# Shaping a minibinder against a Myb/SANT-like domain

The target is a Myb/SANT-like DNA-binding domain-containing protein from the newt Pleurodeles waltl, and the sequence used here may be just one domain of it.

Target sequence: MSGERAPAFTAEELEKLVDGVLPQYTLLYGPPDKQVSTHQKKGIWRAITKEVRTLGVFDRRITHCRKRGENLRRWAGKMAEAHLGLASQ

Its site is mostly helical. One stretch of the target offers the acidic E15 and D19 beside L14, V18, L22 and Y25. Another runs from L72 and W75 through A76, M79 and A80 to H83 and L84.

The binder has 89 residues and three helices. Helix 3 lies against both stretches, while helices 1 and 2 reach the target's H83.

Starting design: MSEAVKKDKKEVEKKMAEISKKLEATRKKYGDGNLSLEEQAEKLKEQIDLLEEMKKLQPPGSAPHLVLRIALFLLRERHGKLERAVAAQ

Nothing here is measured: all structures are predictions, and every statement about binding is deduced from them. At each step a script makes several swaps in the incumbent, the best design so far, and the variant is compared with it. All swaps are in the binder, and target residues are marked as such.

## Where the three helices meet the target

Step 1. What does L23R/L51F/L68I/I70N do?

Prediction: Computed binding goes down. The binder adopts a different pose. L23 in helix 1 and L51 in helix 2 both rest on target H83, but their replacements meet target E15, and R23 forms salt bridges to target E15 and D19. In helix 3, I68 lets go of target M79. N70 trades isoleucine's contacts with target V18 and A76 for one with target W75 and a hydrogen bond to the backbone of target L72. The new polar links apparently cannot replace the nonpolar fit, and the incumbent stays.

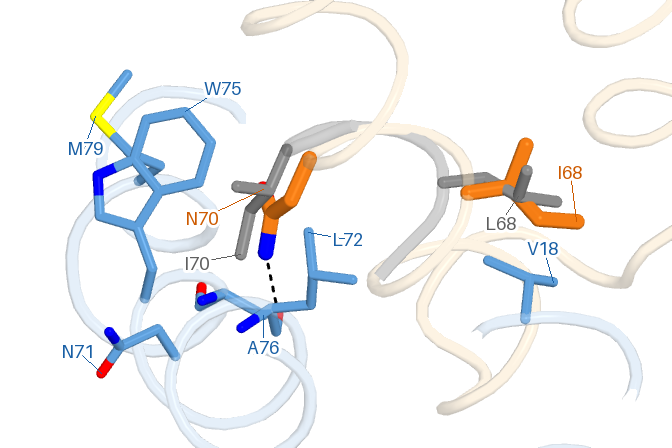
I70N and L68I near target V18, L72, W75 and M79, with the old binder laid onto the new pose; old side chains are gray, new ones orange and target residues blue. Dashes in these pictures mark polar contacts in a single prediction; the discussion ignores those that don't recur across predictions.

Step 2. How does E77K/R78L fare?

Prediction: Computed binding holds level. In helix 3, K77 makes a hydrogen bond to target T26 where glutamate has no lasting contact, while L78 gives up arginine's faint reach to target L86, A87 and Q89. Both changes may be too peripheral to matter, and neither is kept.

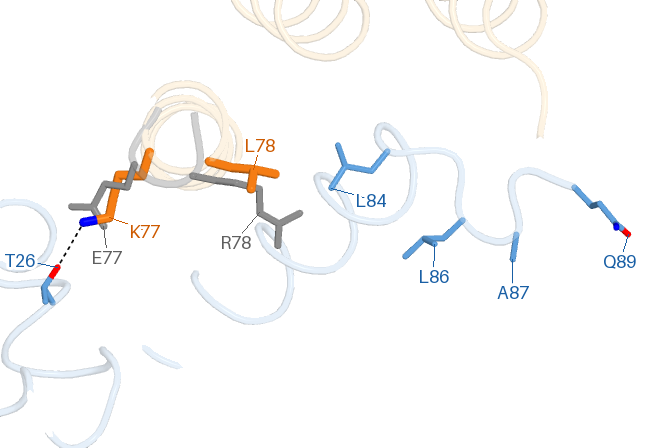
R78L and E77K with target T26, L86, A87 and Q89.

Step 3. What comes of Q47E/L68Q?

Prediction: The variant ties with the incumbent by the score. Q47 in helix 2 lies against target L84, whereas E47 only grazes target H83. Q68 still meets target M79, so that contact does not require leucine. Binder L44 takes over from L51 on target L84, and A71 settles on target A76 and M79, perhaps evening things out. The incumbent stays.

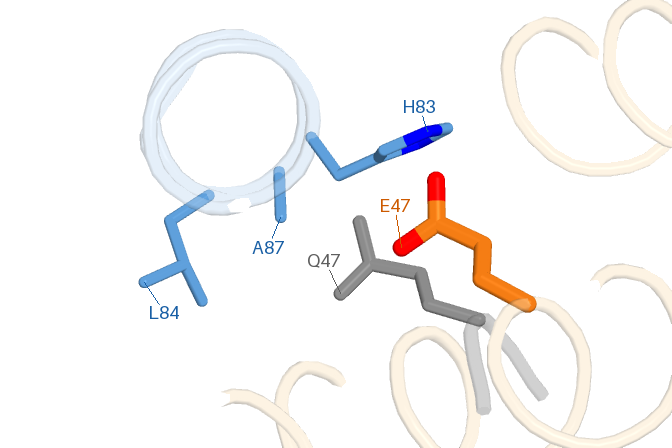
Q47E beside target H83, L84 and A87.

Step 4. And L51Y/L68F?

Prediction: Computed binding is essentially unchanged. Y51 leaves target L84 but lies against target M79 and H83, hydrogen bonding to the backbone of the first and to the second. F68 meets target M79 as leucine does. Both rings are accommodated without evident benefit, and neither is kept.

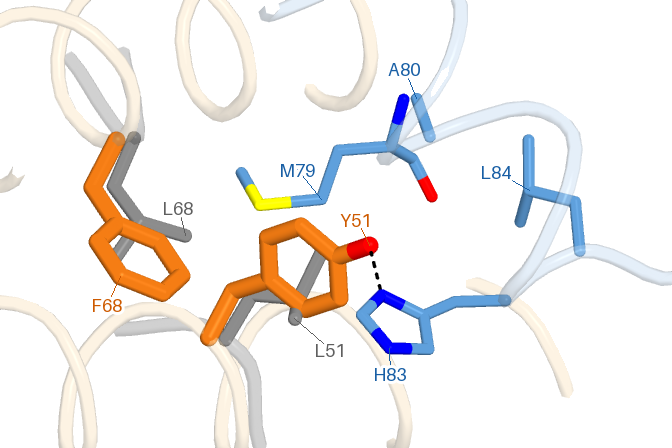
L51Y and L68F near target M79, H83 and L84.

## Along helix 3

Step 5. What follows from L66M/R69M/L74F/E77R?

Prediction: Computed binding goes down sharply. The variant cannot be placed reliably, so only the old contacts can be read. L66 covers target L14, E15 and V18, R69 forms a salt bridge with target D19, and L74 meets target Y25; E77 has no stable partner. Losing the charge pair is a plausible cause, though no swap is isolated. The incumbent stays.

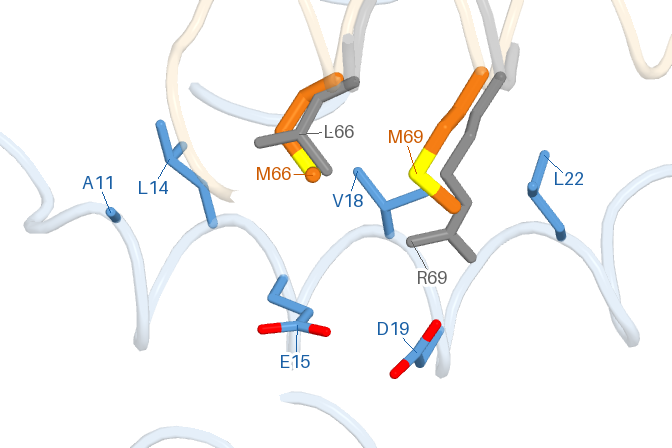
L66M and R69M with target L14, E15, V18 and D19.

Step 6. What is the effect of F73H/L74A?

Prediction: Computed binding goes up. H73 keeps phenylalanine's contacts with target L22 and Y25 and adds a hydrogen bond to the backbone of target L22. A ring that can also donate a hydrogen bond seems well suited here. The smaller A74 still reaches target Y25, while binder R69 gains target L22 and A71 gains target A76. The pair shares the credit and passes into the new incumbent.

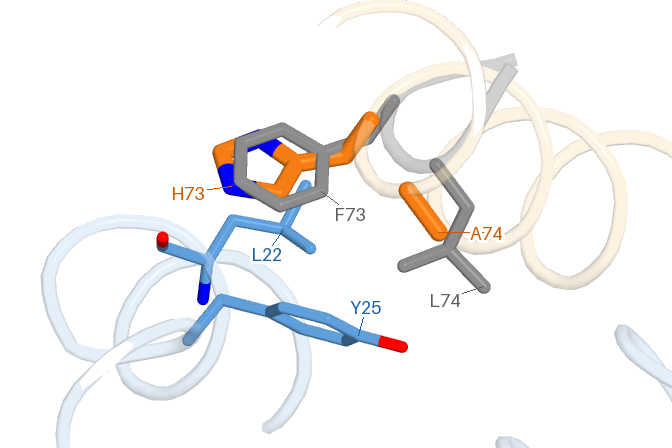
F73H and L74A beside target L22 and Y25.

Step 7. How does L51Q/V67A/A71P compare?

Prediction: It is inferior by the score. The pose shifts, and Q51 meets target A80 instead of H83. A67 touches target L72 and W75 but loses valine's contacts with target A76 and M79. P71 stays on target A76, yet proline lacks a backbone NH and may strain helix 3. Binder Q47 also slips off target L84, and L66 off target V18. The swaps are dropped.

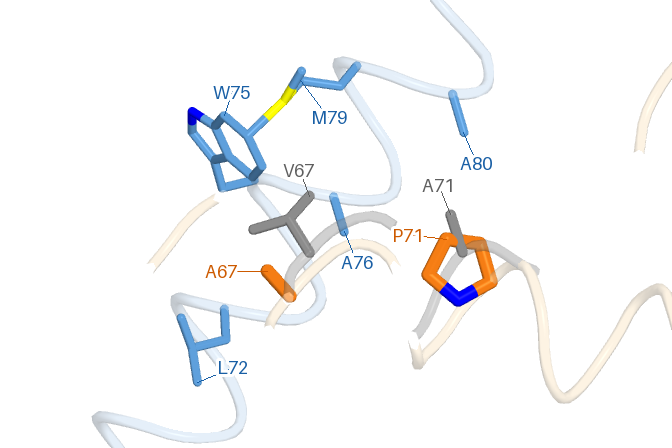
V67A and A71P near target L72, W75, A76 and M79.

Step 8. Where does E77I/R78H lead?

Prediction: The variant is superior by the score. E77, which in this incumbent hydrogen bonds to target T26, becomes an isoleucine that merely brushes target Y25 and T26. H78 loses arginine's faint touch on target L86 and finds no regular partner. The contacts do not explain the gain. Both swaps are carried forward.

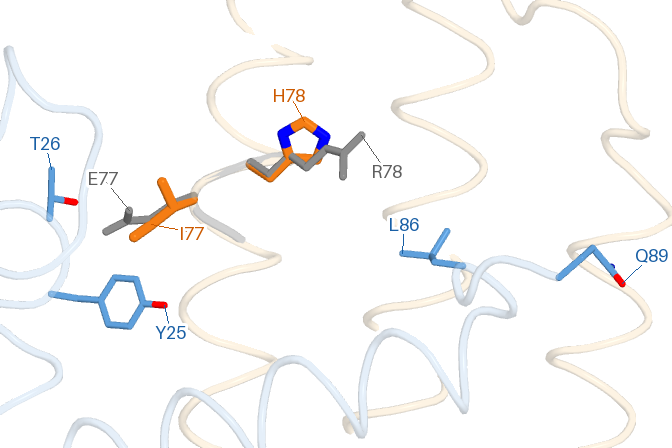
E77I and R78H with target Y25, T26 and L86.

## The centre of the interface and its rim

Step 9. What happens with K7F/Q47H/A74I?

Prediction: Computed binding goes up. I74 spans target Y25, A76 and A80, where alanine reaches only the tyrosine, so a branched nonpolar side chain seems to fill spare room. H47 leaves glutamine's place on target L84 to lie against target H83 and hydrogen bond to it. Binder L44 covers target L84, and R69 adds a salt bridge to target E15. Position 7, in the N-terminal loop, has no lasting contact before or after. All three swaps join the incumbent, their separate shares unknown.

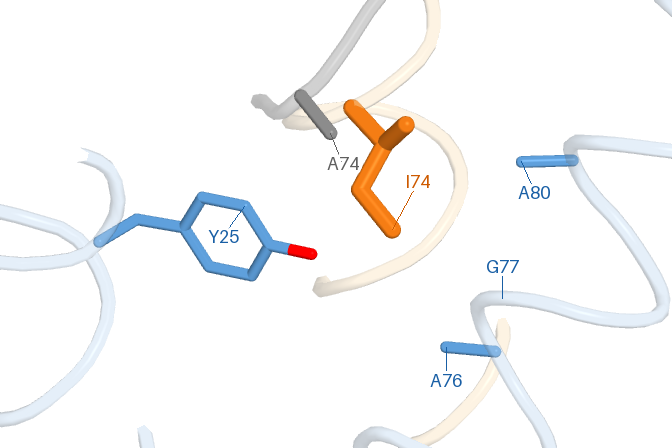
A74I among target Y25, A76, G77 and A80.

Step 10. What does R27N/L51A/R69K/I74W bring?

Prediction: The variant is far inferior by the score. K69 keeps the salt bridge to target D19 but loses the one to E15, and binder G61 loses its backbone hydrogen bond to that same glutamate. W74 exchanges target A76 for G77, and A51 scarcely reaches target H83, which leucine covers. Position 27 in helix 1 has no regular partner either way. Several parts of the interface seem to loosen together, and nothing is kept.

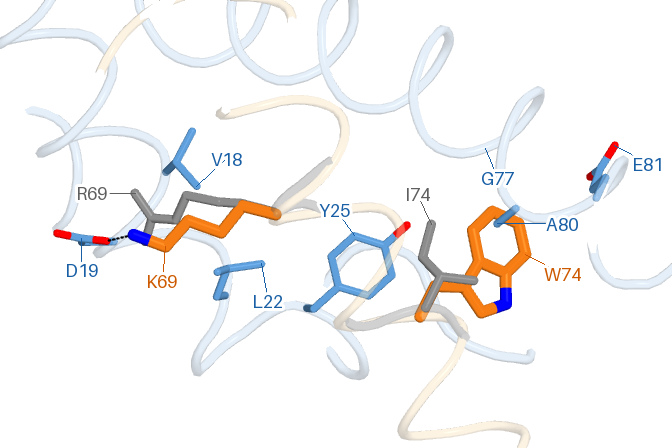
I74W and R69K with target D19, L22, Y25, G77 and A80.

Step 11. What about E3K/R27K/L50Y?

Prediction: Computed binding stays about the same. None of the old residues holds the target steadily. K3 in the N-terminal loop skims target T10 and A11, K27 skims target Q89, and Y50 in helix 2 stays clear. Binder M16 gains target M79 as V67 loses it, and H47 gains target A87. These small exchanges appear to cancel, and the incumbent stays.

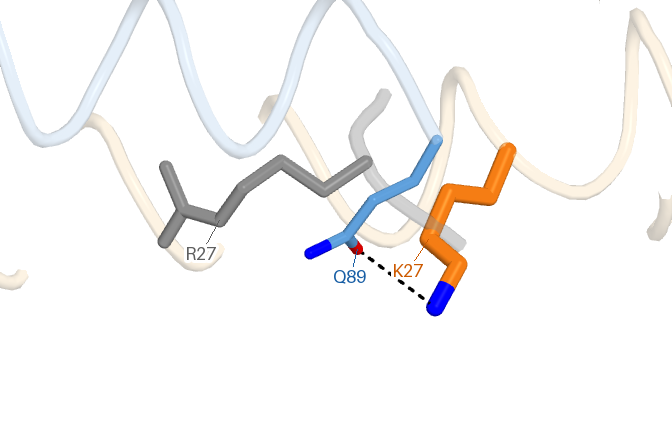
R27K near target Q89, with the old binder laid onto the new pose.

Step 12. How does K15V/L50Y turn out?

Prediction: Computed binding goes down. Neither position 15 in helix 1 nor position 50 has a stable target contact, before or after. Binder V5 even gains a backbone hydrogen bond with target F9 and rests on target T10 and A11. The contacts leave the loss unexplained, and the pair is set aside.

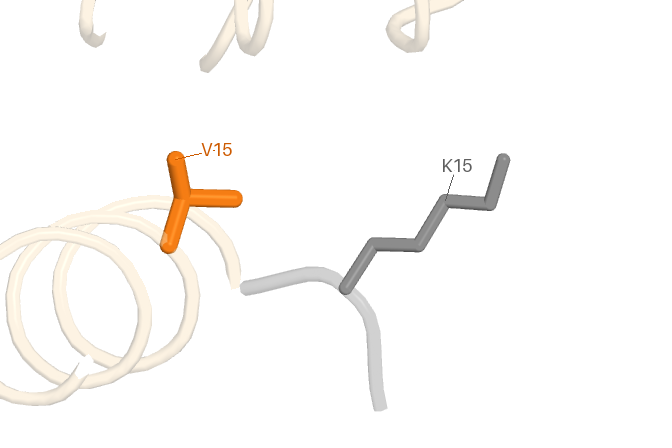
K15V, with the old binder laid onto the new pose and no target residue near enough to draw.

## The acidic patch and the surface around target H83

Step 13. What results from R69Y/H73G?

Prediction: Computed binding goes down steeply. No dependable pose emerges. Tyrosine cannot reproduce R69's salt bridges to target E15 and D19. Glycine has no ring to lay on target L22 and Y25 or to donate H73's hydrogen bond, and it tends to destabilize helices. Either loss could be responsible, and the incumbent stays.

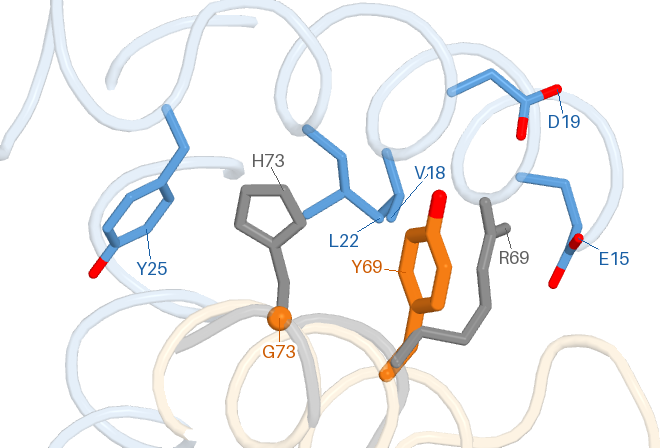
R69Y and H73G near target E15, D19, L22 and Y25, with the variant laid onto the earlier design's pose.

Step 14. What does R27I/R69Q change?

Prediction: It leaves the design inferior by the score. Q69 lies on target V18 and L22 but, being neutral, forms neither of arginine's salt bridges. I27 finds target L86, where arginine has no partner, while binder H47 loses its packing against target H83 and I74 leaves target A76. The missing charge is a likely contributor. Neither swap is kept.

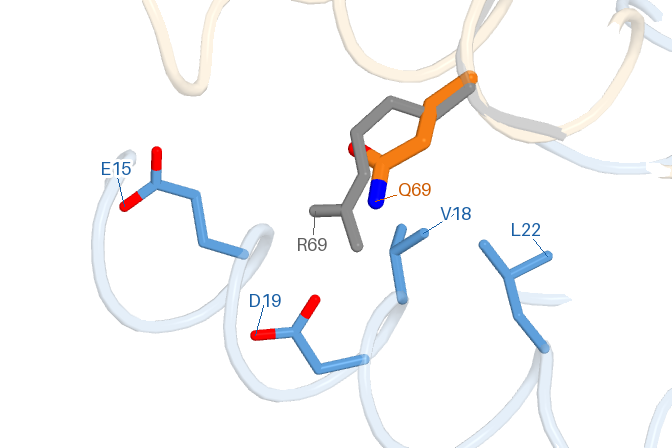
R69Q beside target E15, V18, D19 and L22.

Step 15. How does P60N/I77T/H78F perform?

Prediction: The score leaves variant and incumbent level. N60, in the loop before helix 3, grazes target E15 as proline does. T77 loses a faint touch on target Y25 and T26. H78 rests on target L84 in this incumbent, and F78 does the same, suggesting either ring serves. Binder H73 loses its hydrogen bond and I74 leaves target A76, while R69 gains target L22, so that hydrogen bond may not be essential. The incumbent stays.

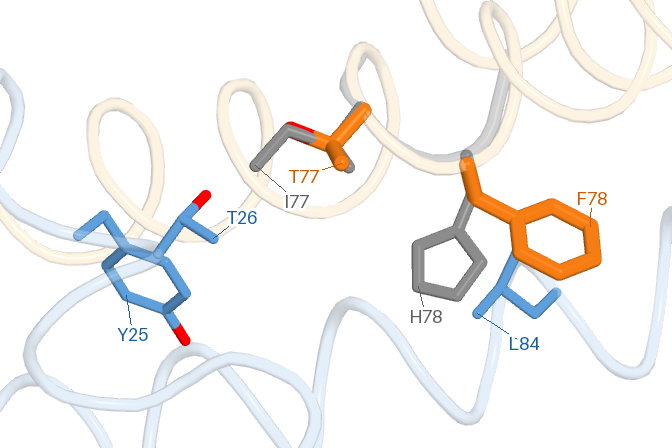
H78F and I77T with target Y25, T26 and L84.

Step 16. What is the outcome of R27Q/H47W?

Prediction: Computed binding goes down. Position 27 has no stable contact in either form. W47 still lies against target H83 but loses histidine's hydrogen bond, and binder L23 and L75 both come away from that target residue. The bulkier ring may crowd out its neighbours. The swaps are discarded.

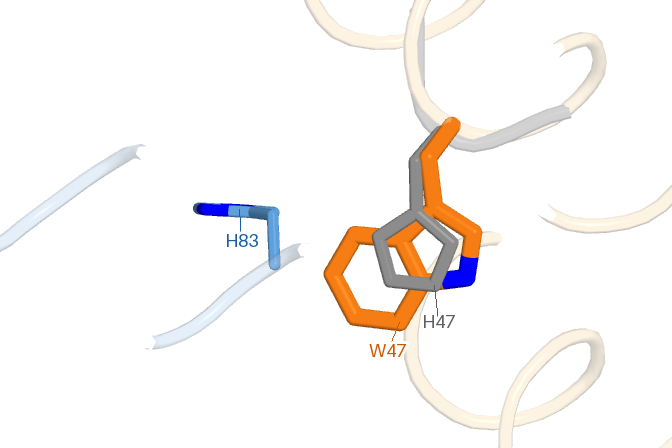
H47W beside target H83.

Step 17. And R69W/H78W?

Prediction: By the score, the variant is greatly inferior. It has no trustworthy pose. W69 removes the charge that pairs with target E15 and D19, and W78 enlarges the ring that meets target L84. The result fits the other losses involving position 69, though the second tryptophan may contribute. The incumbent stays.

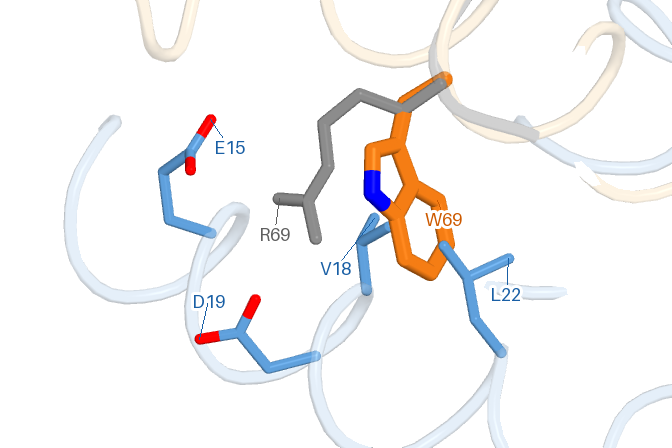
R69W near target E15, V18, D19 and L22, with the variant laid onto the earlier design's pose.

Step 18. What does K15V/I19G/L23A/A63S do?

Prediction: Computed binding goes up. Three helix 1 side chains shrink. V15 and G19 now brush target M79 and H83 respectively, while A23 trades leucine's firm contact with target H83 for light ones with target H83 and L86. Position 63 in helix 3 has no lasting contact either way. In the N-terminal loop, binder A4 meets target A8, and V5 meets target A11 and hydrogen bonds with the backbone of target F9.

Smaller side chains may let helix 1 approach more closely. However, K15V and the V5 hydrogen bond also appear in step 12, where computed binding goes down, so neither accounts for the gain alone. All four swaps are kept.

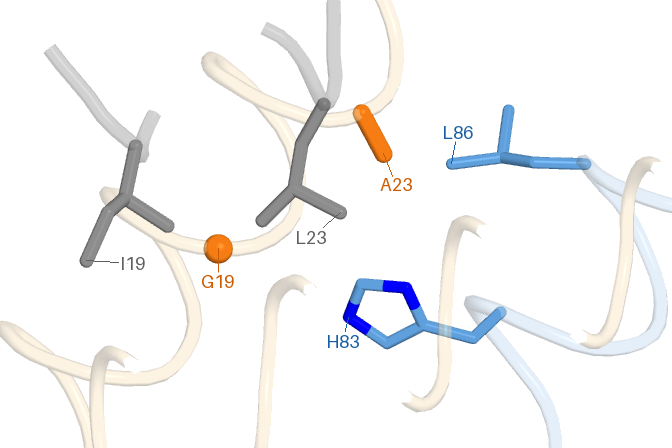
L23A and I19G near target H83 and L86.

## What this target wants

The best design combines steps 6, 8, 9 and 18, carrying K7F/K15V/I19G/L23A/Q47H/A63S/F73H/L74I/E77I/R78H relative to the start. It is far superior to the start by the score, and its interface is predicted with confidence.

Final design: MSEAVKFDKKEVEKVMAEGSKKAEATRKKYGDGNLSLEEQAEKLKEHIDLLEEMKKLQPPGSSPHLVLRIALHILRIHHGKLERAVAAQ

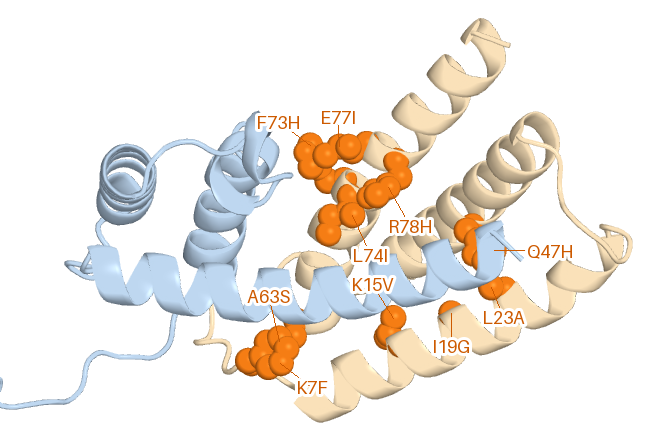
The whole final complex, with the target pale blue, the binder pale orange and side chains that differ from the start as orange spheres.

The predictions favor a largely nonpolar face on binder helix 3. L66 and I70 cover target V18 and L72, V67 and A71 meet target A76, and L75 reaches target H83 and L84. Position 74 seems to suit a medium, branched side chain spanning target Y25, A76 and A80, and position 73 a histidine against target L22 and Y25.

Beside that face, they favor arginine at 69, paired with target E15 and D19. Every variant that replaces it fares worse, even with lysine, although each carries other swaps too.

Around target H83, they favor a compact hydrogen-bonding ring at binder position 47, leucine at 51 (tyrosine is tolerated), and small residues at 19 and 23, tested only as part of a group. In the final model, binder F7, V12 and M16 also gather on target W75. Positions 68, 77 and 78 appear more forgiving.

The predictions argue against losing the charge at 69 and, less directly, against tryptophan at 47 or 74, asparagine at 70, proline at 71 and glycine at 73. An extra hydrogen bond or salt bridge does not by itself raise computed binding, particularly when the surrounding nonpolar contacts are disturbed.